The target is tRNA(adenine(34)) deaminase from a fungus of uncertain classification (Fungi incertae sedis), possibly just one domain of it. Enzymes of this kind convert adenosine to inosine at the tRNA wobble position.

Target sequence: MNNQTENSPTSVVDNTDQDDRIRNKRLGFMREALKMAEEAYTVSEVPVGCVFVHDDRVVGRGRNETNVMKNGTRHAELVAIDRMLAPNSGFKSEDFGATDLYVTVEPCIMCASALRQVGIRSVFYGCANDRFGGCESVLHVNSDEGIDGSPYPSEGGYYRDEAVLYLRKFYVRENTSAPAPRKKANRILKTQDLEIGGHDE

The starting design is a 76-residue minibinder: DDDDDDDDDALAREAFMEYMEEIFEKIARALLELMRKSKNKEDREFYKRELQKVATLLIQFRFYLNNGRFFFFLRR

Co-folded model of the target and the binder:
């Protein structure tokens, strides 16, 4: 029926307002992660971006740097974690337990393990990583029992369609730029192919 | 021109980590295929646990190389 309850603000109205405020805050931080993904796309990196948030402030940022650094371990999350753990960062590693990650694509199995080992509080992501997702799609490294480190919750769907769009734009551009050589194949198992997928075809 | 020994050590660490990532990708792909093709739950759980162990070890080693510390947790 009608949900006009302005003359008697009940806990239902208060809960709805609090839920909207929490959601809007999370969307704002995911928008910051999307800016990092756009930077990666602009420089021909797989468009994954992330921000780490502690006390409602961004305390770390990362984007995919695997091509520019020629280092397959330069996923957005690991790039940011390395900077946050650096001696001059000002971030204390024990504060990961009060820190949330916002990342445009579900962390892969490797990154999900790193997040568990550092003790991340929560992970919010945009779209799924169907090929190597470690928080939901393939494995649950974040929550399964018997894995070292503190389990953590994860939740997807924050700007999912926008995150998917960046990945598809990148994938289409890579296909139209397909190598001219005769044999594409040769054991091309580059990290970027795995990240481009984010999903199975 | 101060790209001396420190820069060479950093390049060596990056090259080693790139090599380890390639090995991990190959092992992970093989384990995922075995897991997805397995007909019984015990085999799928075995491949899942092996993949989790490999990922954990790679990340622990990476933290040691890059930050000089291990994040030790209870291992049971």
């Amino acid at each position: 029926m009608n949900n006009q309850t302005e003359n008697s603000p009940t806990s239902v109205v208060d809960n709805t307002d609090q839920d909207d405020r929490i959601r809007n805050k999370r969307l704002g931080f995911m928008r910051e992660a999307l800016k990092m993904a756009e930077e990666a796309y602009t420089v021909s990196e797989v468009p994954v971006g992330c921000v780490f948030v502690h006390d409602d402030r961004v305390v770390g940022r990362g984007r995919n740097e695997t091509n520019v650094m020629k280092n397959g371990t330069r996923h957005a999350e690991l790039v940011a974690i390395d900077r946050m753990l650096a001696p001059n960062s000002g971030f204390k590693s024990e504060d990961f337990g009060a820190t949330d990650l916002y990342v445009t694509v579900e962390p892969c199995i490797m990154c999900a393990s790193a997040l568990r080992q550092v003790g991340i509080r929560s992970v919010f992501y945009g779209c799924a990583n169907d090929r190597f997702g470690g928080c939901e799609s393939v494995l649950h490294v974040n929550s399964d029992e018997g894995i070292d480190g503190s389990p953590y919750p994860s939740e997807g769907g924050y700007y999912r369609d926008e995150a998917v769009l960046y990945l598809r734009k990148f994938y289409v551009r890579e296909n139209t730029s397909a190598p001219a050589p005769r044999k594409k194949a040769n054991r091309i198992l580059k990290t970027q192919d795995l990240e481009i997928g984010g999903h199975d075809e | 021109d101060d790209d001396d020994d420190d820069d060479d050590d950093a390049l060596a660490r990056e090259a080693f980590m790139e090599y380890m990532e390639e090995i991990f990708e190959k092992i992970a792909r093989a384990l995922l295929e075995l897991m997805r093709k397995s007909k019984n739950k015990e085999d799928r759980e075995f491949y899942k646990r092996e993949l989790q162990k490999v990922a954990t070890l790679l990340i622990q080693f990476r933290f040691y190389l890059n930050n000089g510390r291990f994040f030790f947790f209870l291992r049971r």

The site combines a largely hydrophobic helical surface, including target L78, L85, M110 and A114, with loops bearing T73, F132, L139 and D144. The binder meets it mainly through helix 2, with help from helix 1. However plausible they seem, the structures and binding effects described here are computed, not measured.

Step 1. Binder R29, in helix 1, sits near the like-charged target R131, while Q60, in helix 2, grazes target Q117 and D148. What does R29->L/Q60->K do?

Prediction: The pair is expected to enhance affinity and is carried forward. L29 rests against target F132, K60 forms a salt bridge with target D148, and binder T56 also reaches D148. Relieved repulsion and the new charge pair may both help, but their effects cannot be separated.

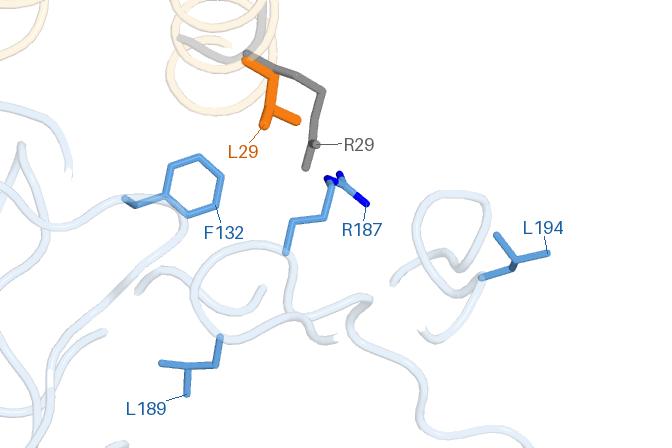
R29->L is shown near target F132 and R187, with the old side chain gray, the new one orange and target residues blue. Dashes in these pictures mark polar contacts in a single prediction; the text follows the consensus of the predictions, so the two can differ.

Step 2. Binder M35, in helix 1, only brushes target L139. How does M35->D fare?

Prediction: This design is predicted to bind worse, so M35 stays. D35 finds no steady partner, the binder shifts, and its K48 loses a salt bridge with target D144. A charge may be unwelcome beside this hydrophobic patch.

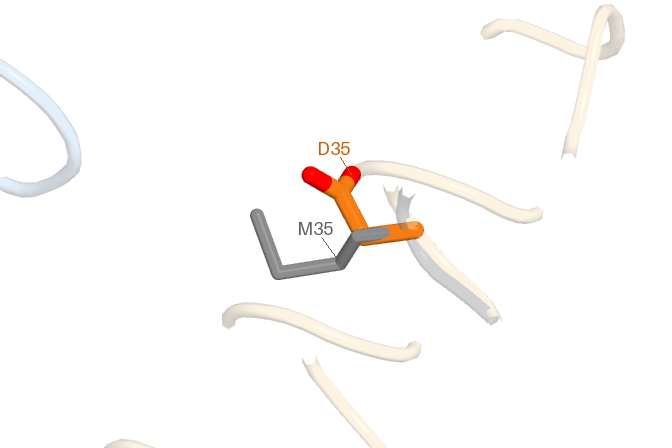
M35->D is shown with the old binder laid onto the new pose and no target residue close enough to draw.

Step 3. Binder E25, in helix 1, pairs with target R187, and F63, in helix 2, nestles among target I81, L85, A114 and V118. What follows from E25->Q/F63->L?

Prediction: Binding is far less likely, by the model, and both swaps are dropped. Q25 just grazes target G72 and T73, as L63 does target L85 and Q117. The lost salt bridge, poorer filling by the smaller leucine, or both could be responsible.

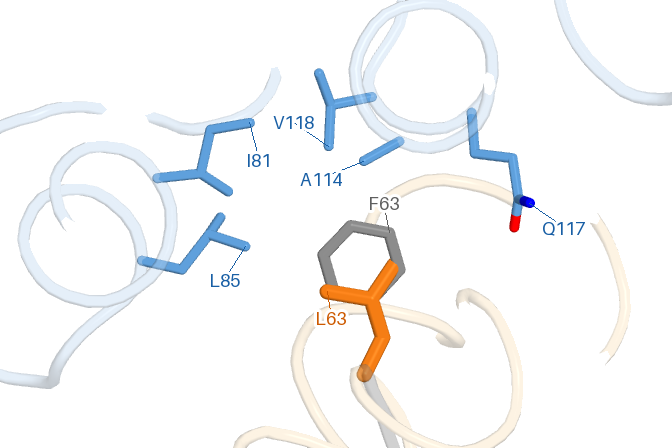
F63->L is shown among target I81, L85, A114 and V118.

Step 4. Binder Q52, in helix 2, hydrogen-bonds to target D144 and lies against I147. What happens with Q52->Y?

Prediction: The swap is predicted to improve binding and joins the best design so far. Y52 keeps the hydrogen bond while contacting target L139, V141, D144 and I147, so a ring with a polar tip seems to suit this mixed surface. The pose shifts too, bringing binder E14 to target V68 and R74, and binder A15 to target M69.

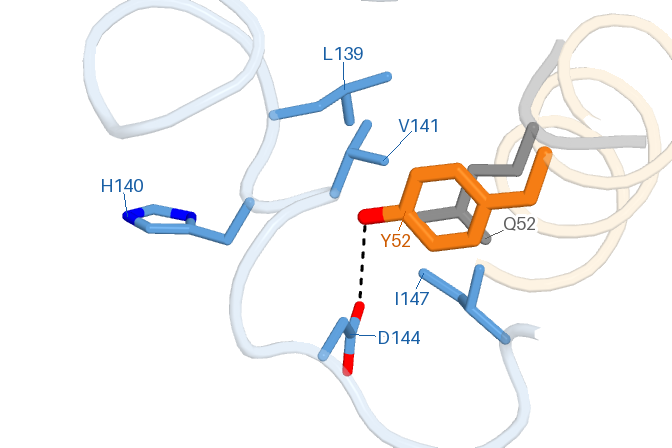
Q52->Y is shown beside target L139, V141, D144 and I147.

Step 5. Neither binder E22, in helix 1, nor F70, in a loop, steadily touches the target. How does E22->D/F70->L compare?

Prediction: The pair is expected to reduce affinity and is discarded. Neither new residue makes steady contact, so local interactions do not explain the result, although the pose shifts and binder E14 and A15 lose their partners.

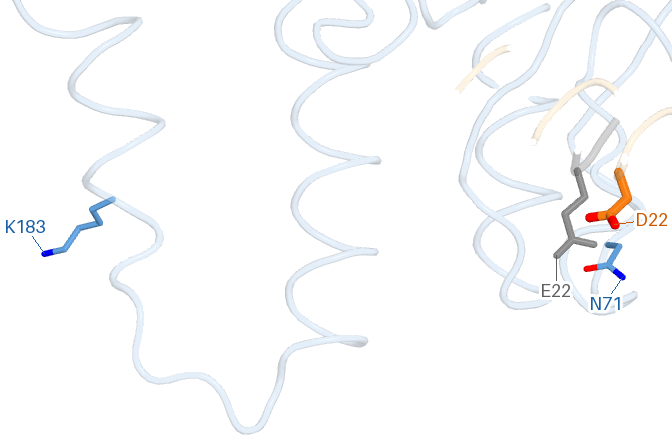
E22->D is shown with target N71 and K183.

Step 6. In helix 1, binder L11 leans on target V68, and binder E25 now skims target R131 and F132. What is the effect of L11->I/E25->M?

Prediction: These swaps are predicted to impair binding severely, and neither is kept. I11 has no steady contact, M25 scarcely reaches target M110, and binder E14, A15 and E18 lose packing in a shifted pose. Either swap could be unseating this end of helix 1.

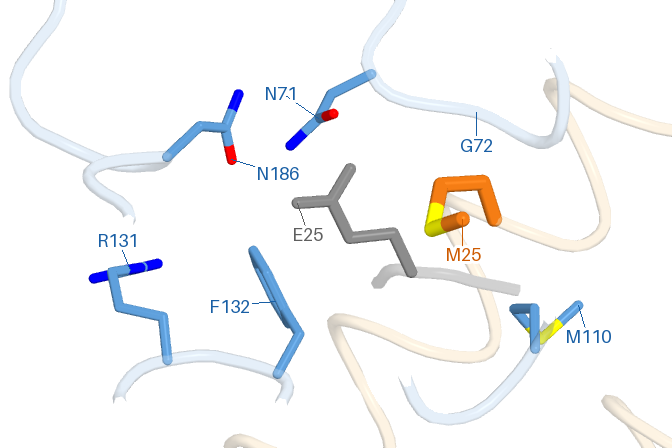
E25->M is shown near target M110, R131 and F132.

Step 7. Binder F72 lies in a loop without a steady target partner. What comes of F72->R?

Prediction: The variant is less likely to bind, by the model, so F72 remains. R72 has no steady partner either, leaving no direct explanation, though the binder moves and its E14, A15 and E18 lose packing.

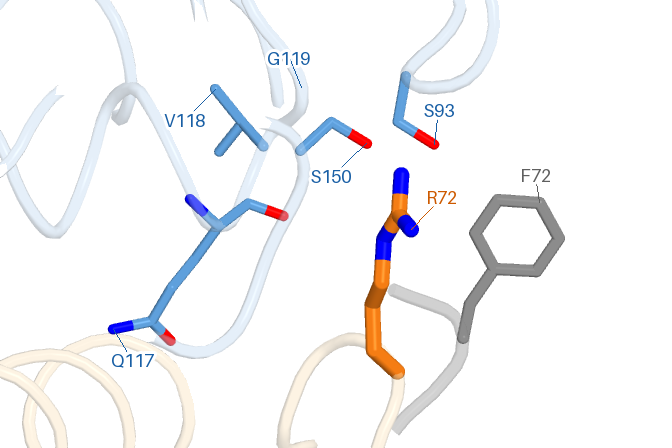
F72->R is shown with target S93, Q117 and V118.

Step 8. Binder T56, in helix 2, makes a backbone hydrogen bond with target Q117 and touches D148. How does T56->V turn out?

Prediction: Much worse binding is predicted, and T56 stays. V56 still touches target D148, but the hydrogen bond disappears and the pose changes. Since valine is similar in size, threonine's polarity probably matters here.

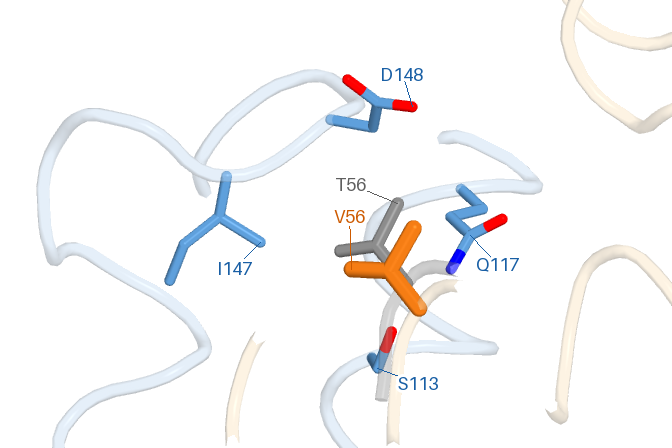
T56->V is shown beside target Q117 and D148.

Step 9. Binder Y52 contacts target L139, V141 and I147 and hydrogen-bonds to D144. What does Y52->W bring?

Prediction: Tryptophan is expected to reduce affinity sharply and is not adopted. In a shifted pose, W52 meets target S113, V141 and I147 but gives up L139 and D144. The bulkier ring apparently cannot reproduce tyrosine's combination of fit and hydrogen bonding.

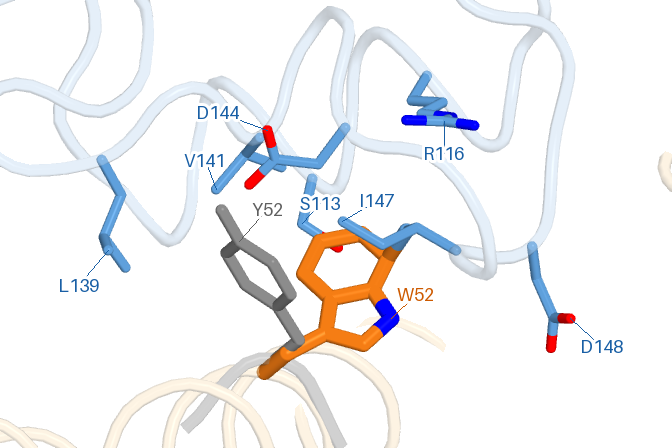
Y52->W is shown among target S113, V141, D144 and I147.

Step 10. Binder E21, in helix 1, rests on target M110, while Y52 holds the target loop around D144. What about E21->L/Y52->Q?

Prediction: The combination is predicted to bind worse and is set aside. L21 contacts target G72 and T73. Q52 retains the bond to target D144 and contact with I147, but not L139 or V141. Step 4 suggests that losing the ring contributes, while leucine's own effect is unknown.

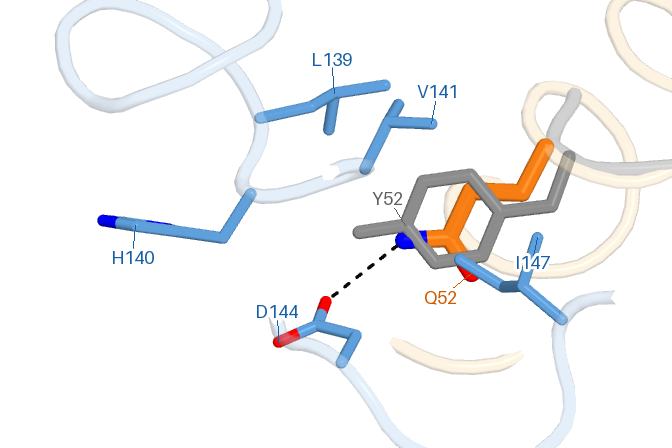
Y52->Q is shown beside target L139, V141, D144 and I147.

Step 11. Binder E18, in helix 1, lies against target N67 and V68 and hydrogen-bonds to the backbone of V68 and M69. How does E18->D fare?

Prediction: The swap is predicted to impair binding, so E18 is retained. D18 merely brushes target N71 and G72, and binder E14 and A15 lose their contacts. Aspartate keeps the charge but may be too short to reach the target backbone.

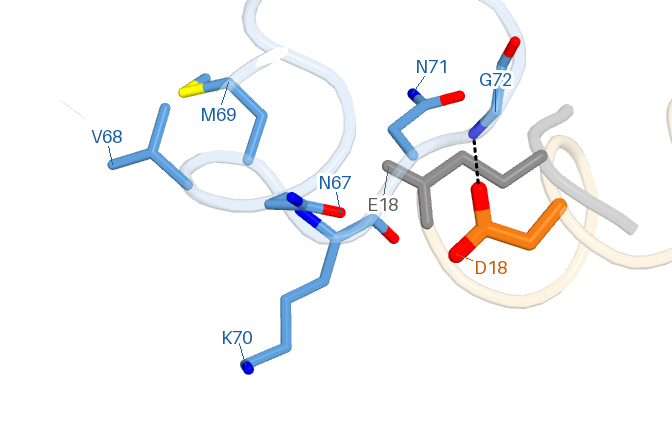
E18->D is shown along target N67 through G72.

Step 12. Binder E18 holds that same backbone, while K48, in helix 2, touches target L139 and pairs with D144. What results from E18->R/K48->R?

Prediction: By the model, this design is less likely to bind, and it is dropped. R48 preserves lysine's contacts, whereas R18 only skims target M69 and N71. Arginine cannot replace glutamate as a hydrogen-bond acceptor, a plausible cause, although neither swap is tested alone.

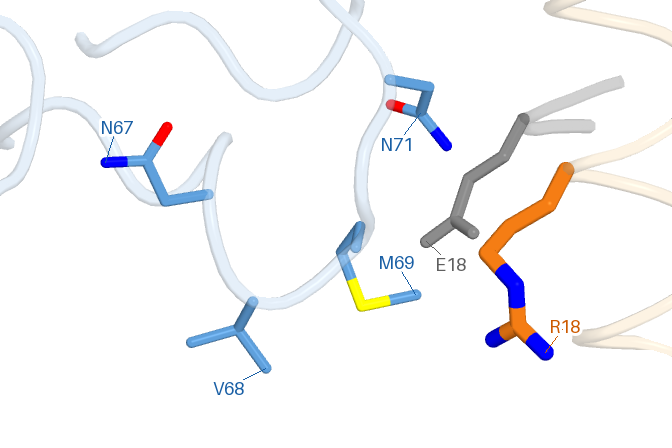
E18->R is shown near target N67, V68, M69 and N71.

Step 13. Binder N67, in helix 2, sits against target L85. What does N67->Y do?

Prediction: Reduced affinity is expected, so asparagine stays. Y67 keeps that contact and adds a hydrogen bond to target D82, but the binder shifts and its E14 and A15 lose their hold. The distant losses may outweigh the local gain.

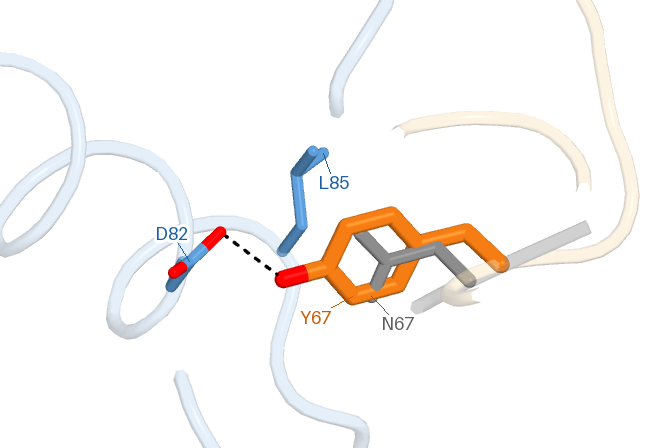
Binder N67->Y is shown with target D82 and L85.

Step 14. Binder R49, in helix 2, hydrogen-bonds to the backbone of target E145. How does R49->T compare?

Prediction: The threonine variant is predicted to bind worse and is not kept. T49 has no steady contact, probably because it lacks arginine's reach, and binder E14 and A15 again lose their partners.

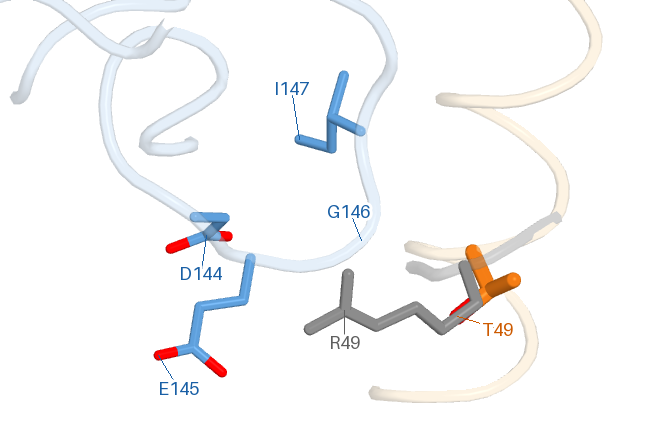
R49->T is shown beside target D144 through I147.

Step 15. Binder E21 still rests on target M110. What happens with E21->Y?

Prediction: This design is more likely to bind, by the model, and becomes the best design so far. Y21 spans target G72, T73 and M110, suggesting that its ring bridges surfaces that glutamate and leucine reach only in part. Helix 1 trades some contacts as the pose shifts, with binder E14 now meeting target M69 and N71, and binder E18 meeting target K70.

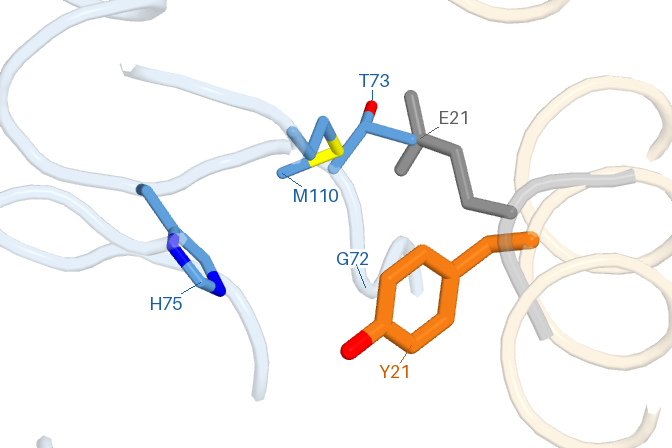
E21->Y is shown among target G72, T73, H75 and M110.

Step 16. Binder E18 now lies along target K70 and N71 and hydrogen-bonds to the backbone of G72. What is the effect of E18->L?

Prediction: Leucine is predicted to impair binding greatly, so E18 remains. L18 hardly touches target K70 and N71, and binder E14 loses its contacts. As with the other replacements here, the likely problem is losing a long hydrogen-bond acceptor that anchors helix 1.

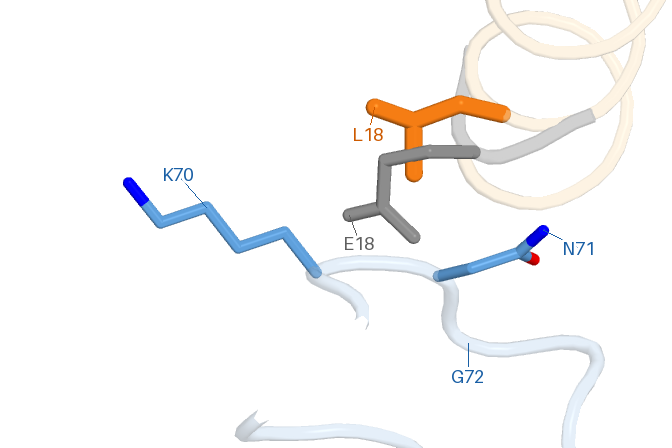
E18->L is shown with target K70, N71 and G72.

Step 17. Binder F24, in helix 1, presses against target M110. How does F24->Y turn out?

Prediction: Expected affinity is about the same, and F24 stays. Y24 makes the same contact, so the added hydroxyl seems to matter little.

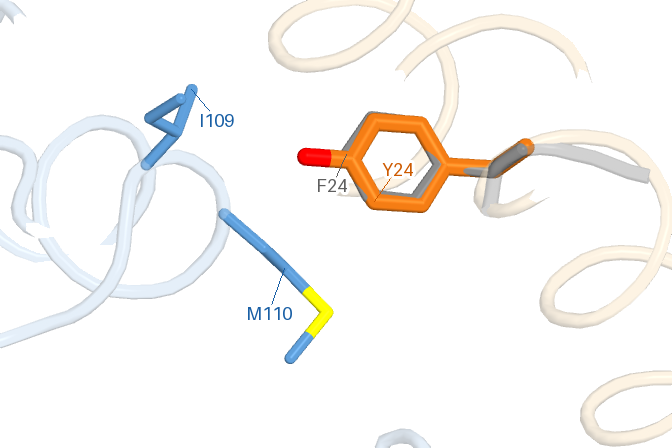
F24->Y is shown beside target I109 and M110.

The best design overall carries E21->Y/R29->L/Q52->Y/Q60->K. It is predicted to bind far better than the start, with a confidently modelled interface.

Final sequence: DDDDDDDDDALAREAFMEYMYEIFEKIALALLELMRKSKNKEDREFYKRELYKVATLLIKFRFYLNNGRFFFFLRR

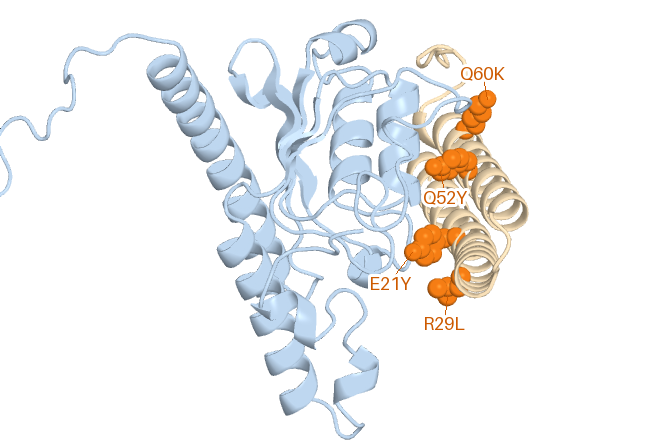
The final complex is shown with the target pale blue, the binder pale orange and side chains that differ from the start as orange spheres.

For this target, the predictions favor a hydrophobic face on binder helix 2, where L58, I59 and F63 cover the target helices around L78, L85, M110 and A114. Beside it, they favor tyrosine at binder position 52 for packing and hydrogen bonding, a small polar threonine at 56, and long positive side chains at 48, 49 and 60 facing target D144 and D148. On helix 1, the favored design has glutamates at 14 and 18 to hold target M69 through R74, aromatic rings at 21 and 24 against target M110, and leucines at 29 and 32 against target F132.

The predictions argue against aspartate at binder position 35, tryptophan at 52, valine at 56, threonine at 49 and the tested replacements of E18, and possibly against shrinking F63. They also counsel caution with swaps that look harmless or add a bond, as at binder 72 and 67, because these can come with lost contacts on helix 1.